# Shaping a minibinder against a DUF2384 protein

Our starting design is a helical minibinder of 75 residues that lies against a DUF2384 domain-containing protein from Betaproteobacteria, touching it through its first two helices.

Target sequence: MAGPLQRIATIKEGVQARRLGELSTALARPQEWLLQLLGLPRTTINRKIRNDQMLTTDQSERVLGLARLIGQVAAIVQQSGDPAGFNAAAWVSDWIEKPNPALGNRRPAEFMDTLAGQEVLAGLLAQMQTGAYA

Starting binder sequence: MKREFTALEEQQIAFNKTIIEHQQKNIKELIKEIKENPENREELIKKLIKNIKSFIRFIKNIFNSDEDMLEALFQ

Structure prediction before any mutation:
């Protein structure tokens, strides 16, 4: 099972462009949706997928940042009891497209194409956990 | 007769409702599994107790932080 140190090593080596298919499947979304969400250039990424090439470091960071948000939600559910049967990827996929009053009615999806935006969303998820910062 | 909740508090309520519904469902399913699997009953009861303790701790944390929010979660 991949740990935090393995994920850091993966960022430096790059994420295989082909792995985007796995993530889009987990989110129950088309691959084109994922590219637009993360601000990834469609023509370049499709070529990298065909040629089995790696994403750049900055592209890899944005992909792994989304995976970390999914993991954050999963961890919150696990802390409340039995996580079995909870689909954190599906929850994030639905949540990310809903206008959010805590974000001025912007969709969380609008924040995903930068690392700074992803950090805002990670902070929001942490604050949504009642009692975390009482 | 609830106080008005902020935008963040509304997100907290929605998220906590999702978690509560998930854990209630899992507890109900585990009780069913215990009834249907007498050979594994002792291990399943230990799991049930662990899950209920974690869930009770989760509920207590909400109550200690905001009594009005806890009331809203169970309407």
């Amino acid at each position: 099972m991949a740990g935090p140190l393995q994920r850091i090593a993966t960022i430096k080596e790059g994420v295989q462009a082909r792995r985007l298919g796995e993530l889009s499947t987990a989110l129950a979304r088309p691959q084109e949706w994922l590219l637009q969400l993360l601000g990834l250039p469609r023509t370049t990424i499709n070529r990298k997928i065909r040629n089995d090439q790696m994403l750049t470091t900055d592209q890899s960071e944005r992909v792994l940042g989304l995976a970390r948000l999914i993991g954050q939600v999963a961890a919150i559910v696990q802390q409340s009891g039995d996580p079995a049967g909870f689909n954190a990827a599906a929850w994030v996929s639905d949540w990310i497209e809903k206008p959010n009053p805590a974000l001025g009615n912007r969709r969380p999806a609008e924040f995903m194409d930068t690392l700074a935006g992803q950090e805002v969303l990670a902070g929001l998820l942490a604050q949504m956990q009642t009692g975390a910062y009482a | 007769m609830k106080r008005e909740f902020t935008a963040l508090e509304e997100q907290q309520i929605a998220f906590n409702k999702t978690i509560i519904e998930h854990q209630q469902k899992n507890i109900k399913e585990l009780i069913k599994e215990i009834k249907e699997n007498p050979e594994n009953r002792e291990e399943l009861i230990k799991k049930l107790i662990k899950n209920i303790k974690s869930f009770i701790r989760f509920i207590k944390n909400i109550f200690n932080s905001d009594e009005d929010m806890l009331e809203a979660l169970f309407q």

On the binder's first helix, Ala7 rests on the target's Pro101 and Ala102, Gln11 hydrogen-bonds to Asn100, and Gln12 to the backbone of Gln127. Phe15 sits among the target's Val73, Ile76, Trp91 and Met128. Further along, His22, Gln23 and Asn26 hydrogen-bond to the target loop running from Ser80 to Phe86, which the second helix also meets through Lys47, Asn51 and Phe58.

All structures and binding outcomes here are computed predictions, and none has been measured. Each design is built from, and compared with, the best so far, called the incumbent. Among the residues discussed, those numbered 73 or higher are the target's, and the rest are the binder's.

## The Asn100 contact and the second helix

Does a design with Q11E and S54A keep, gain or lose binding? It likely gains, and both mutations carry forward. Glu11 holds the same hydrogen bond to the target's Asn100 and the same contact with Met128, while Ala54, like the serine, only brushes Gln79 to Gly81. The binder's Lys47 loses its salt bridge to Asp82, so the contacts do not explain the gain.

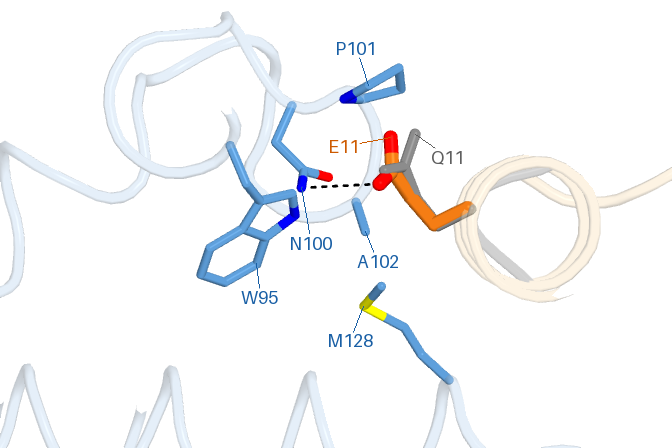
Q11E beside the target's Trp95, Asn100, Pro101 and Met128, with the old side chain gray, the new one orange and target residues blue. Dashes in these pictures mark polar contacts in a single prediction; some don't hold up in repeat predictions, and the text doesn't count them.

How do N61W and I62Y fare against the incumbent? Binding is likely impaired, so neither stays. Trp61 reaches the target's Ala132 and Tyr133, and Tyr62 takes over the isoleucine's place on Thr130, but Asn51 leaves Asp82. Two bulky rings at this edge may shift the second helix.

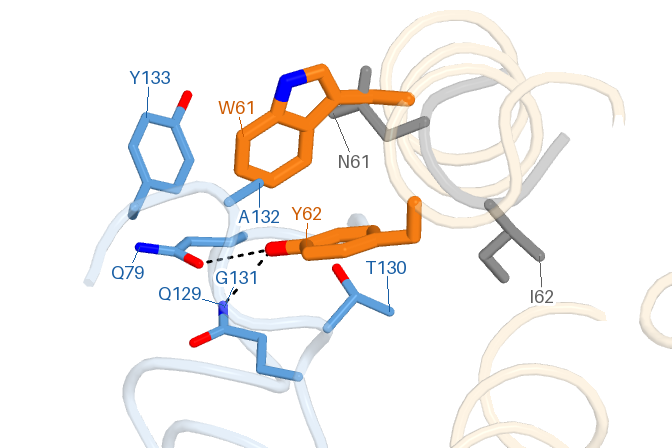
N61W and I62Y near the target's Gln129 to Tyr133.

Do Q12M and A54V make the binder stickier? No, predicted binding is about the same, and the incumbent stands. Met12 still touches the target's Met128 but cannot hydrogen-bond to Gln127 as the glutamine does. Val54 settles on Gly81 and Asn16 bonds to the Met128 backbone, while contacts with Val73, Asp82 and Thr130 slip. Gains and losses may simply cancel.

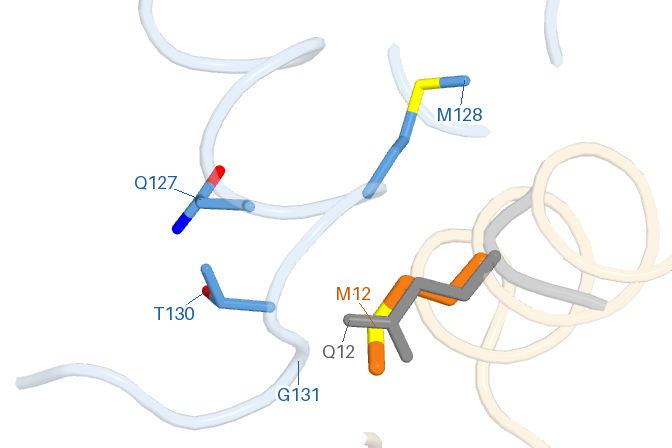
Q12M beside the target's Gln127 and Met128.

## Along the first helix

What do A7V and F15L do to binding? The predicted loss is large, with no reliable placement on the target, and both are dropped. In the incumbent, Ala7 touches Pro101 and Phe15 fills the hydrophobic pocket beside Trp91. Leucine is smaller and has no ring, making it a plausible culprit, though valine may contribute.

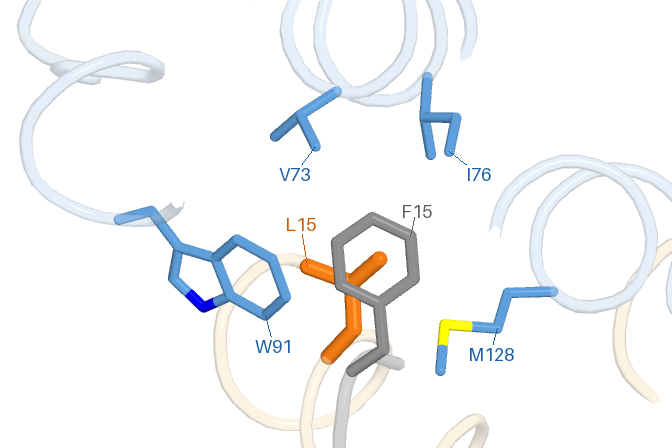
F15L among the target's Val73, Ile76, Trp91 and Met128.

Where do A7G, E11L and Q23F leave the design? It is likely comparable to the incumbent, which stays. Gly7 largely lets go of Pro101. Leu11 trades the Asn100 hydrogen bond for nonpolar contact with the target's Trp91, Trp95 and Leu124. Phe23 lies on Gly81 and Pro83 without the glutamine's hydrogen bonds, and His22 loses its bonds to the loop too. New hydrophobic packing appears to offset the lost polar contacts.

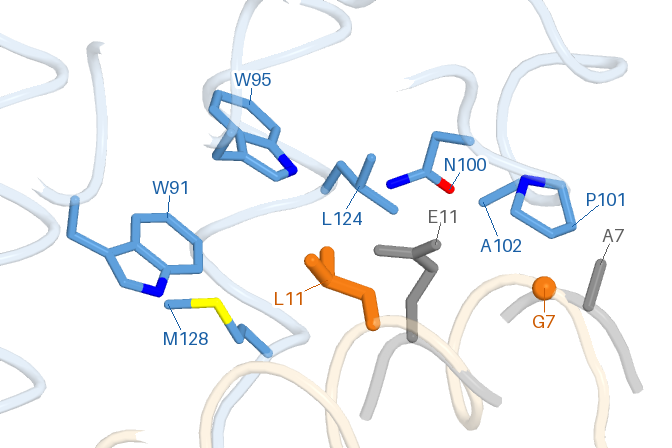
E11L and A7G near the target's Trp91, Trp95, Asn100, Pro101 and Leu124.

Is the binder stickier with N26S and E29R? Yes, likely so, and this becomes the incumbent. Asn26 bonds to the backbone of the target's Asp82 and Ala84, whereas Ser26 bonds to Asp82 alone, and His22 also releases Ala84. Arg29 only grazes the loop, but replacing a negative charge with a positive one near Asp82 plausibly helps.

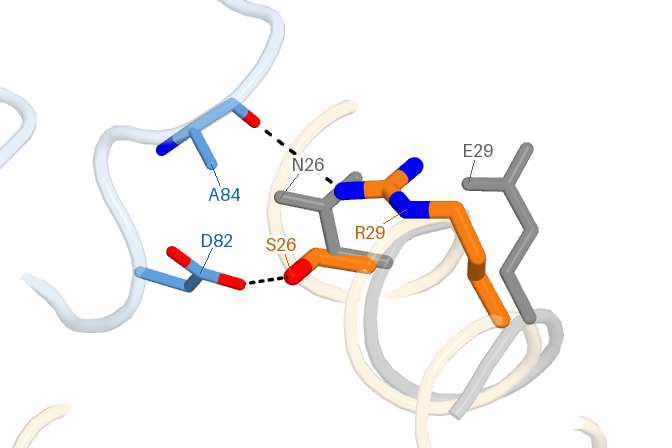
N26S and E29R beside the target's Asp82 and Ala84.

Should we expect N61K and M69I to keep, gain or lose binding? They likely lose it and are set aside. Lys61 skims the target's Gly131 much as the asparagine skims Ala132, and position 69, on the third helix, has no lasting contact either way. Gln12 and Asn64 even add contacts with Ala132 and Tyr133, leaving the decline unexplained.

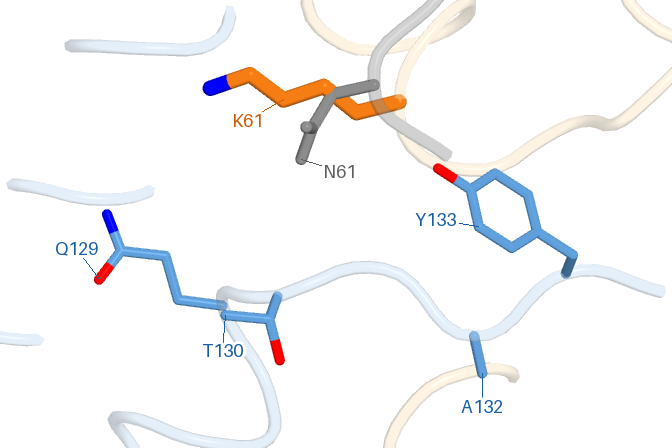
N61K near the target's Gln129, Thr130, Ala132 and Tyr133.

How does a design with A7P, Q24T and M69I compare? Binding is likely improved, and all three join the incumbent. Pro7 meets the same target residues as the alanine, Pro101 and Ala102, while Thr24 and Ile69 stay clear of the interface. Proline is often tolerated in a helix's first turn and may stiffen it, but the contacts cannot say which mutation matters.

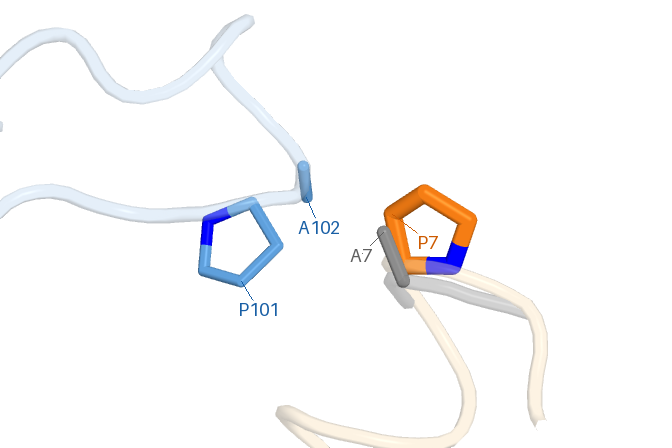
A7P against the target's Pro101 and Ala102.

Would L8F with F15L give a tighter grip? No, the predicted grip is far weaker, and the pair is discarded. Phe8 extends the leucine's contact from the target's Gln127 to Leu124 and Met128, but Leu15 no longer reaches Val73. A ring added nearby apparently cannot replace one in the pocket.

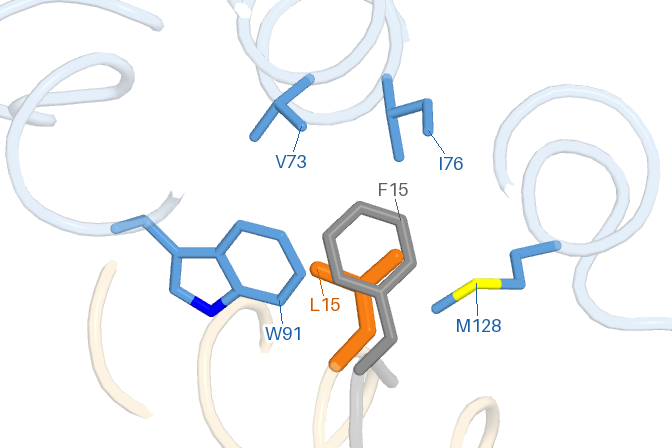
F15L within reach of the target's Ile76, Trp91 and Met128, with Val73 also drawn.

## The Asp82 loop and its neighbours

Is binding kept, gained or lost with Q12I, N51R and F58S? It is likely lost, so the incumbent holds. Arg51 turns a hydrogen bond with the target's Asp82 into a salt bridge. However, Ile12 gives up the bond to Gln127, Ser58 offers Ser80 much less surface than phenylalanine does, and Phe15 slips off Val73. Since methionine at 12 loses the same bond in a design that holds level, that loss alone seems insufficient.

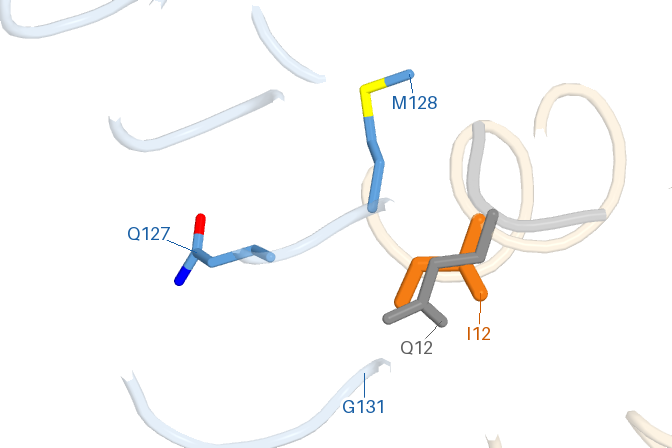
Q12I beside the target's Gln127, Met128 and Gly131.

How do H22F, Q23Y and S26R measure up? Binding is likely impaired severely, no convincing complex emerges, and none is kept. The three original side chains all hydrogen-bond to the target's Asp82, and Gln23 also to Val77 and Ser80. Larger replacements may crowd the loop while dismantling that network, although a ring at 23 is tolerated in the earlier Q23F design.

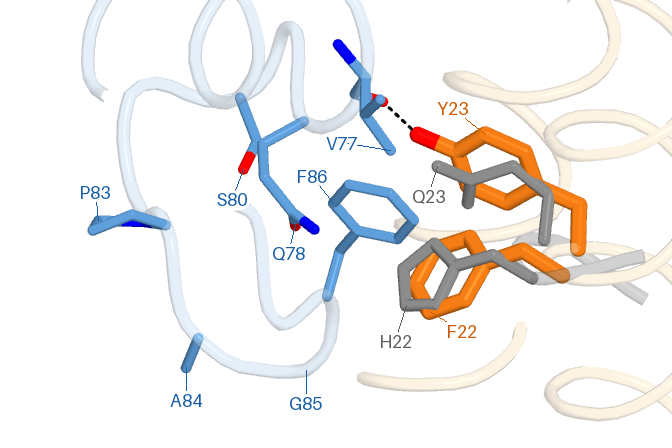
H22F and Q23Y near the target's Val77, Ser80, Pro83, Gly85 and Phe86.

Are Q12Y, F15L and F55M likely to add stickiness? No, predicted binding falls sharply, without a dependable pose, and the incumbent remains. Gln12 normally bonds to the target's Gln127, and Phe55 to Ser80 through backbone atoms that methionine also has. Suspicion falls again on Leu15, now shared by three large losses with different partners.

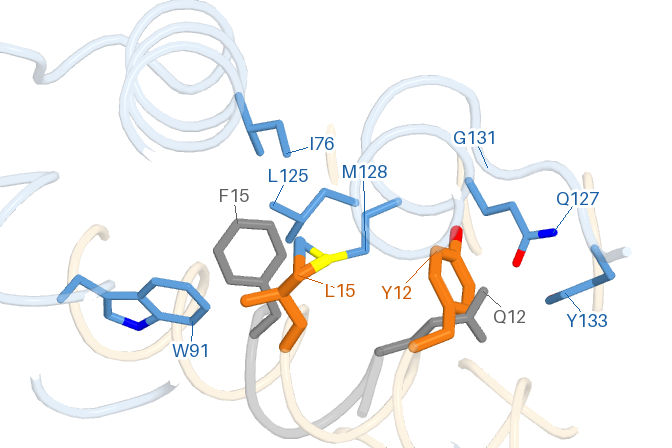
F15L and Q12Y near the target's Ile76, Trp91, Gln127 and Met128.

Which way do M1S, E10Q and N51T move binding? A gain is likely, and all three carry forward. Ser1 stays off the target, while Gln10 rests on Pro101, which the glutamate scarcely reaches. Thr51 gives up the asparagine's hydrogen bond to Asp82 but fits against both Gly81 and Asp82, and Ser26 disengages. Closer packing at these two sites may outweigh the lost bonds.

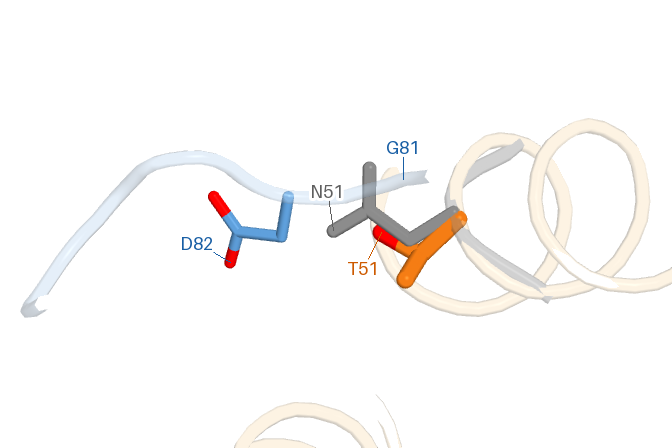
N51T against the target's Gly81 and Asp82.

What is the outlook for N16K, Q23E and F58M? Binding is likely much impaired, and they are rejected. Glu23 loses the glutamine's bonds to the target's Val77, Ser80 and Asp82, bonding to Tyr133 instead. Lys16 engages Thr130 and Ala132, Met58 moves from Ser80 and Thr130 to Ala132 and Tyr133, and Thr51 leaves the loop. Glutamate cannot donate hydrogen bonds to backbone carbonyls, and its charge may repel Asp82.

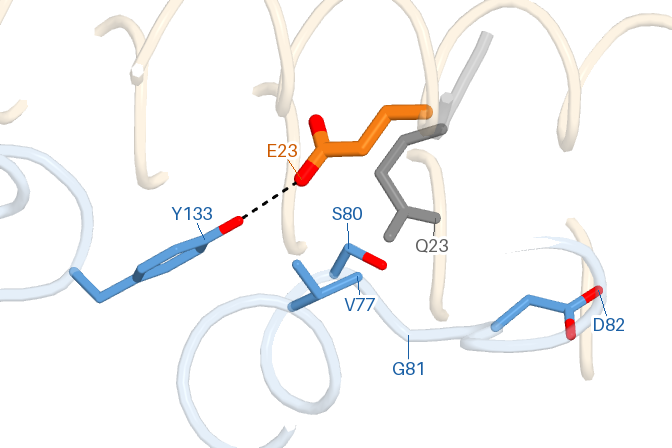
Q23E among the target's Val77, Ser80, Gly81, Asp82 and Tyr133.

## The flanks of the interface

Does the binder cling better with A54G and I62D? No, it is likely less sticky, and neither is adopted. Gly54 makes the same faint contact as alanine, but glycine tends to loosen a helix. Asp62 hardly meets the target's Thr130, where isoleucine packs. Either change could be responsible.

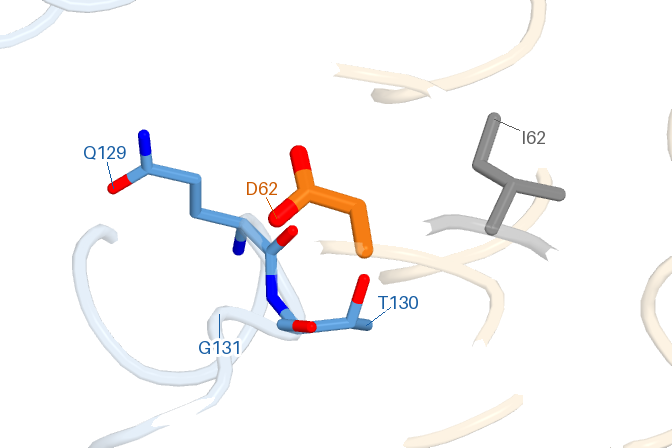
I62D near the target's Gln129, Thr130 and Gly131.

Will N16D and A54S keep, gain or lose binding? They likely keep it, leaving the incumbent in place. Asp16 hydrogen-bonds to the target's Tyr133, which also meets Gln12, Ile13 and Ser65, but Gln12 abandons Gln127. Ser54 sits as lightly as alanine. Drawing in the target's tail seems to bring no net benefit.

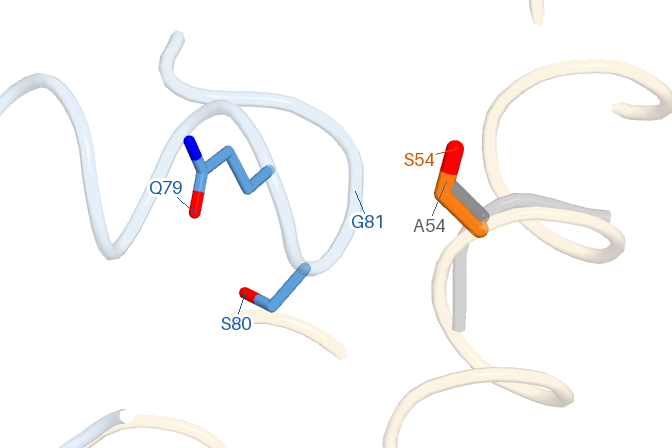
A54S beside the target's Gln79, Ser80 and Gly81.

How do P7L and T51H stand against the incumbent? Binding is likely far worse, so both are dropped. Leu7 keeps the target's Pro101 but loses Ala102. His51 still touches Gly81 and Asp82, and Ser26 returns to Asp82, yet the backbone bond between Phe55 and Ser80 disappears. The larger histidine may wedge helix and loop apart, though these modest shifts hardly explain so large a fall.

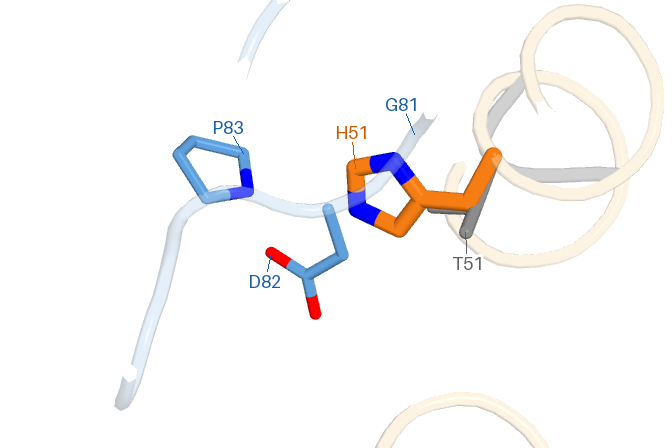
T51H beside the target's Gly81, Asp82 and Pro83.

Is a design with P7A, N16F and T51D any stickier? No, likely less so, and it is not kept. Ala7 preserves the proline's contacts, and Phe16 finds the target's Gln129 and Ala132. Asp51 puts a negative charge next to Asp82, which gains a salt bridge with Lys47 but loses one with Arg29, while Gln10 leaves Pro101. Repulsion between the aspartates is a reasonable suspect.

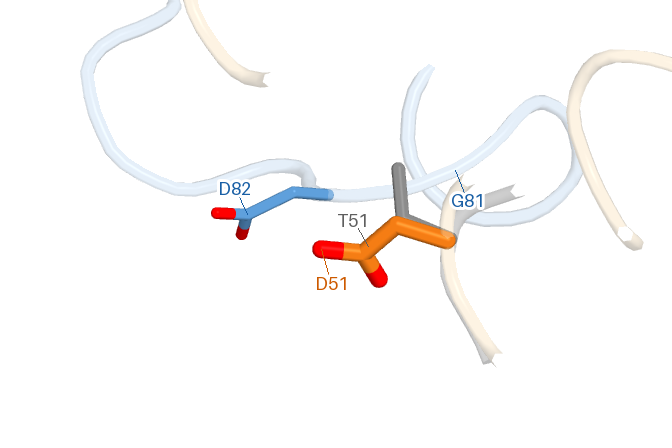
T51D next to the target's Gly81 and Asp82.

What happens to binding with L8R, Q10F and F15K? A large loss is predicted, with no trustworthy pose, and the incumbent is unchanged. The original side chains rest on the target's Gln127, Pro101 and hydrophobic pocket, respectively. Lysine at 15 would bury a charge among nonpolar residues, probably the costliest of these mutations.

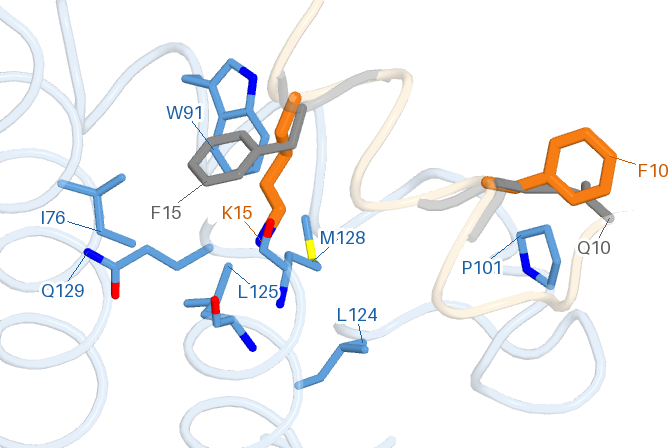
F15K and Q10F, laid onto the incumbent's pose, near the target's Ile76, Trp91, Pro101 and Met128.

## What the target wants

The best design carries M1S, A7P, E10Q, Q11E, Q24T, N26S, E29R, N51T, S54A and M69I. It has a confidently modelled interface and is predicted to bind far better than the start.

Its sequence is: SKREFTPLEQEQIAFNKTIIEHQTKSIKRLIKEIKENPENREELIKKLIKTIKAFIRFIKNIFNSDEDILEALFQ

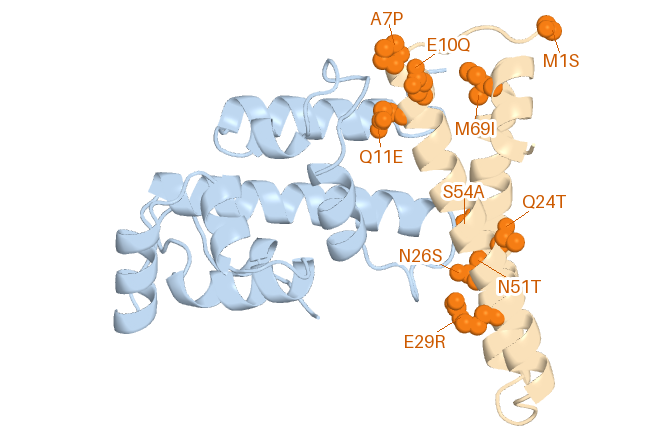
The whole final complex, with the target pale blue, the binder pale orange and side chains that differ from the start shown as orange spheres.

Because mutations always arrive in groups, advice on single positions is an inference. The predictions most consistently favor phenylalanine at binder position 15, filling the pocket formed by the target's Val73, Ile76, Trp91 and Met128. Every design with leucine or lysine there fares far worse. Nearby, they favor Pro7 and Gln10 against Pro101, Glu11 at Asn100, and Leu8 and Gln12 at Gln127, with some tolerance for leucine at 11 or methionine at 12.

At the Asp82 loop, the predictions favor the hydrogen-bond donors His22 and Gln23, a small residue at 26, a positive Arg29 and a compact, neutral Thr51. Position 54 accepts alanine, serine or valine, and the backbone of Phe55 should stay close enough to bond with Ser80. Phe58 and Ile62 supply nonpolar packing against the target's Thr130, with Asn61 alongside.

The predictions discourage acidic side chains at 23, 51 and 62, bulky ones at 51, and enlarging 22, 23 and 26 together. Reaching for the target's Ala132 and Tyr133 adds contacts, but no design that does so improves predicted binding.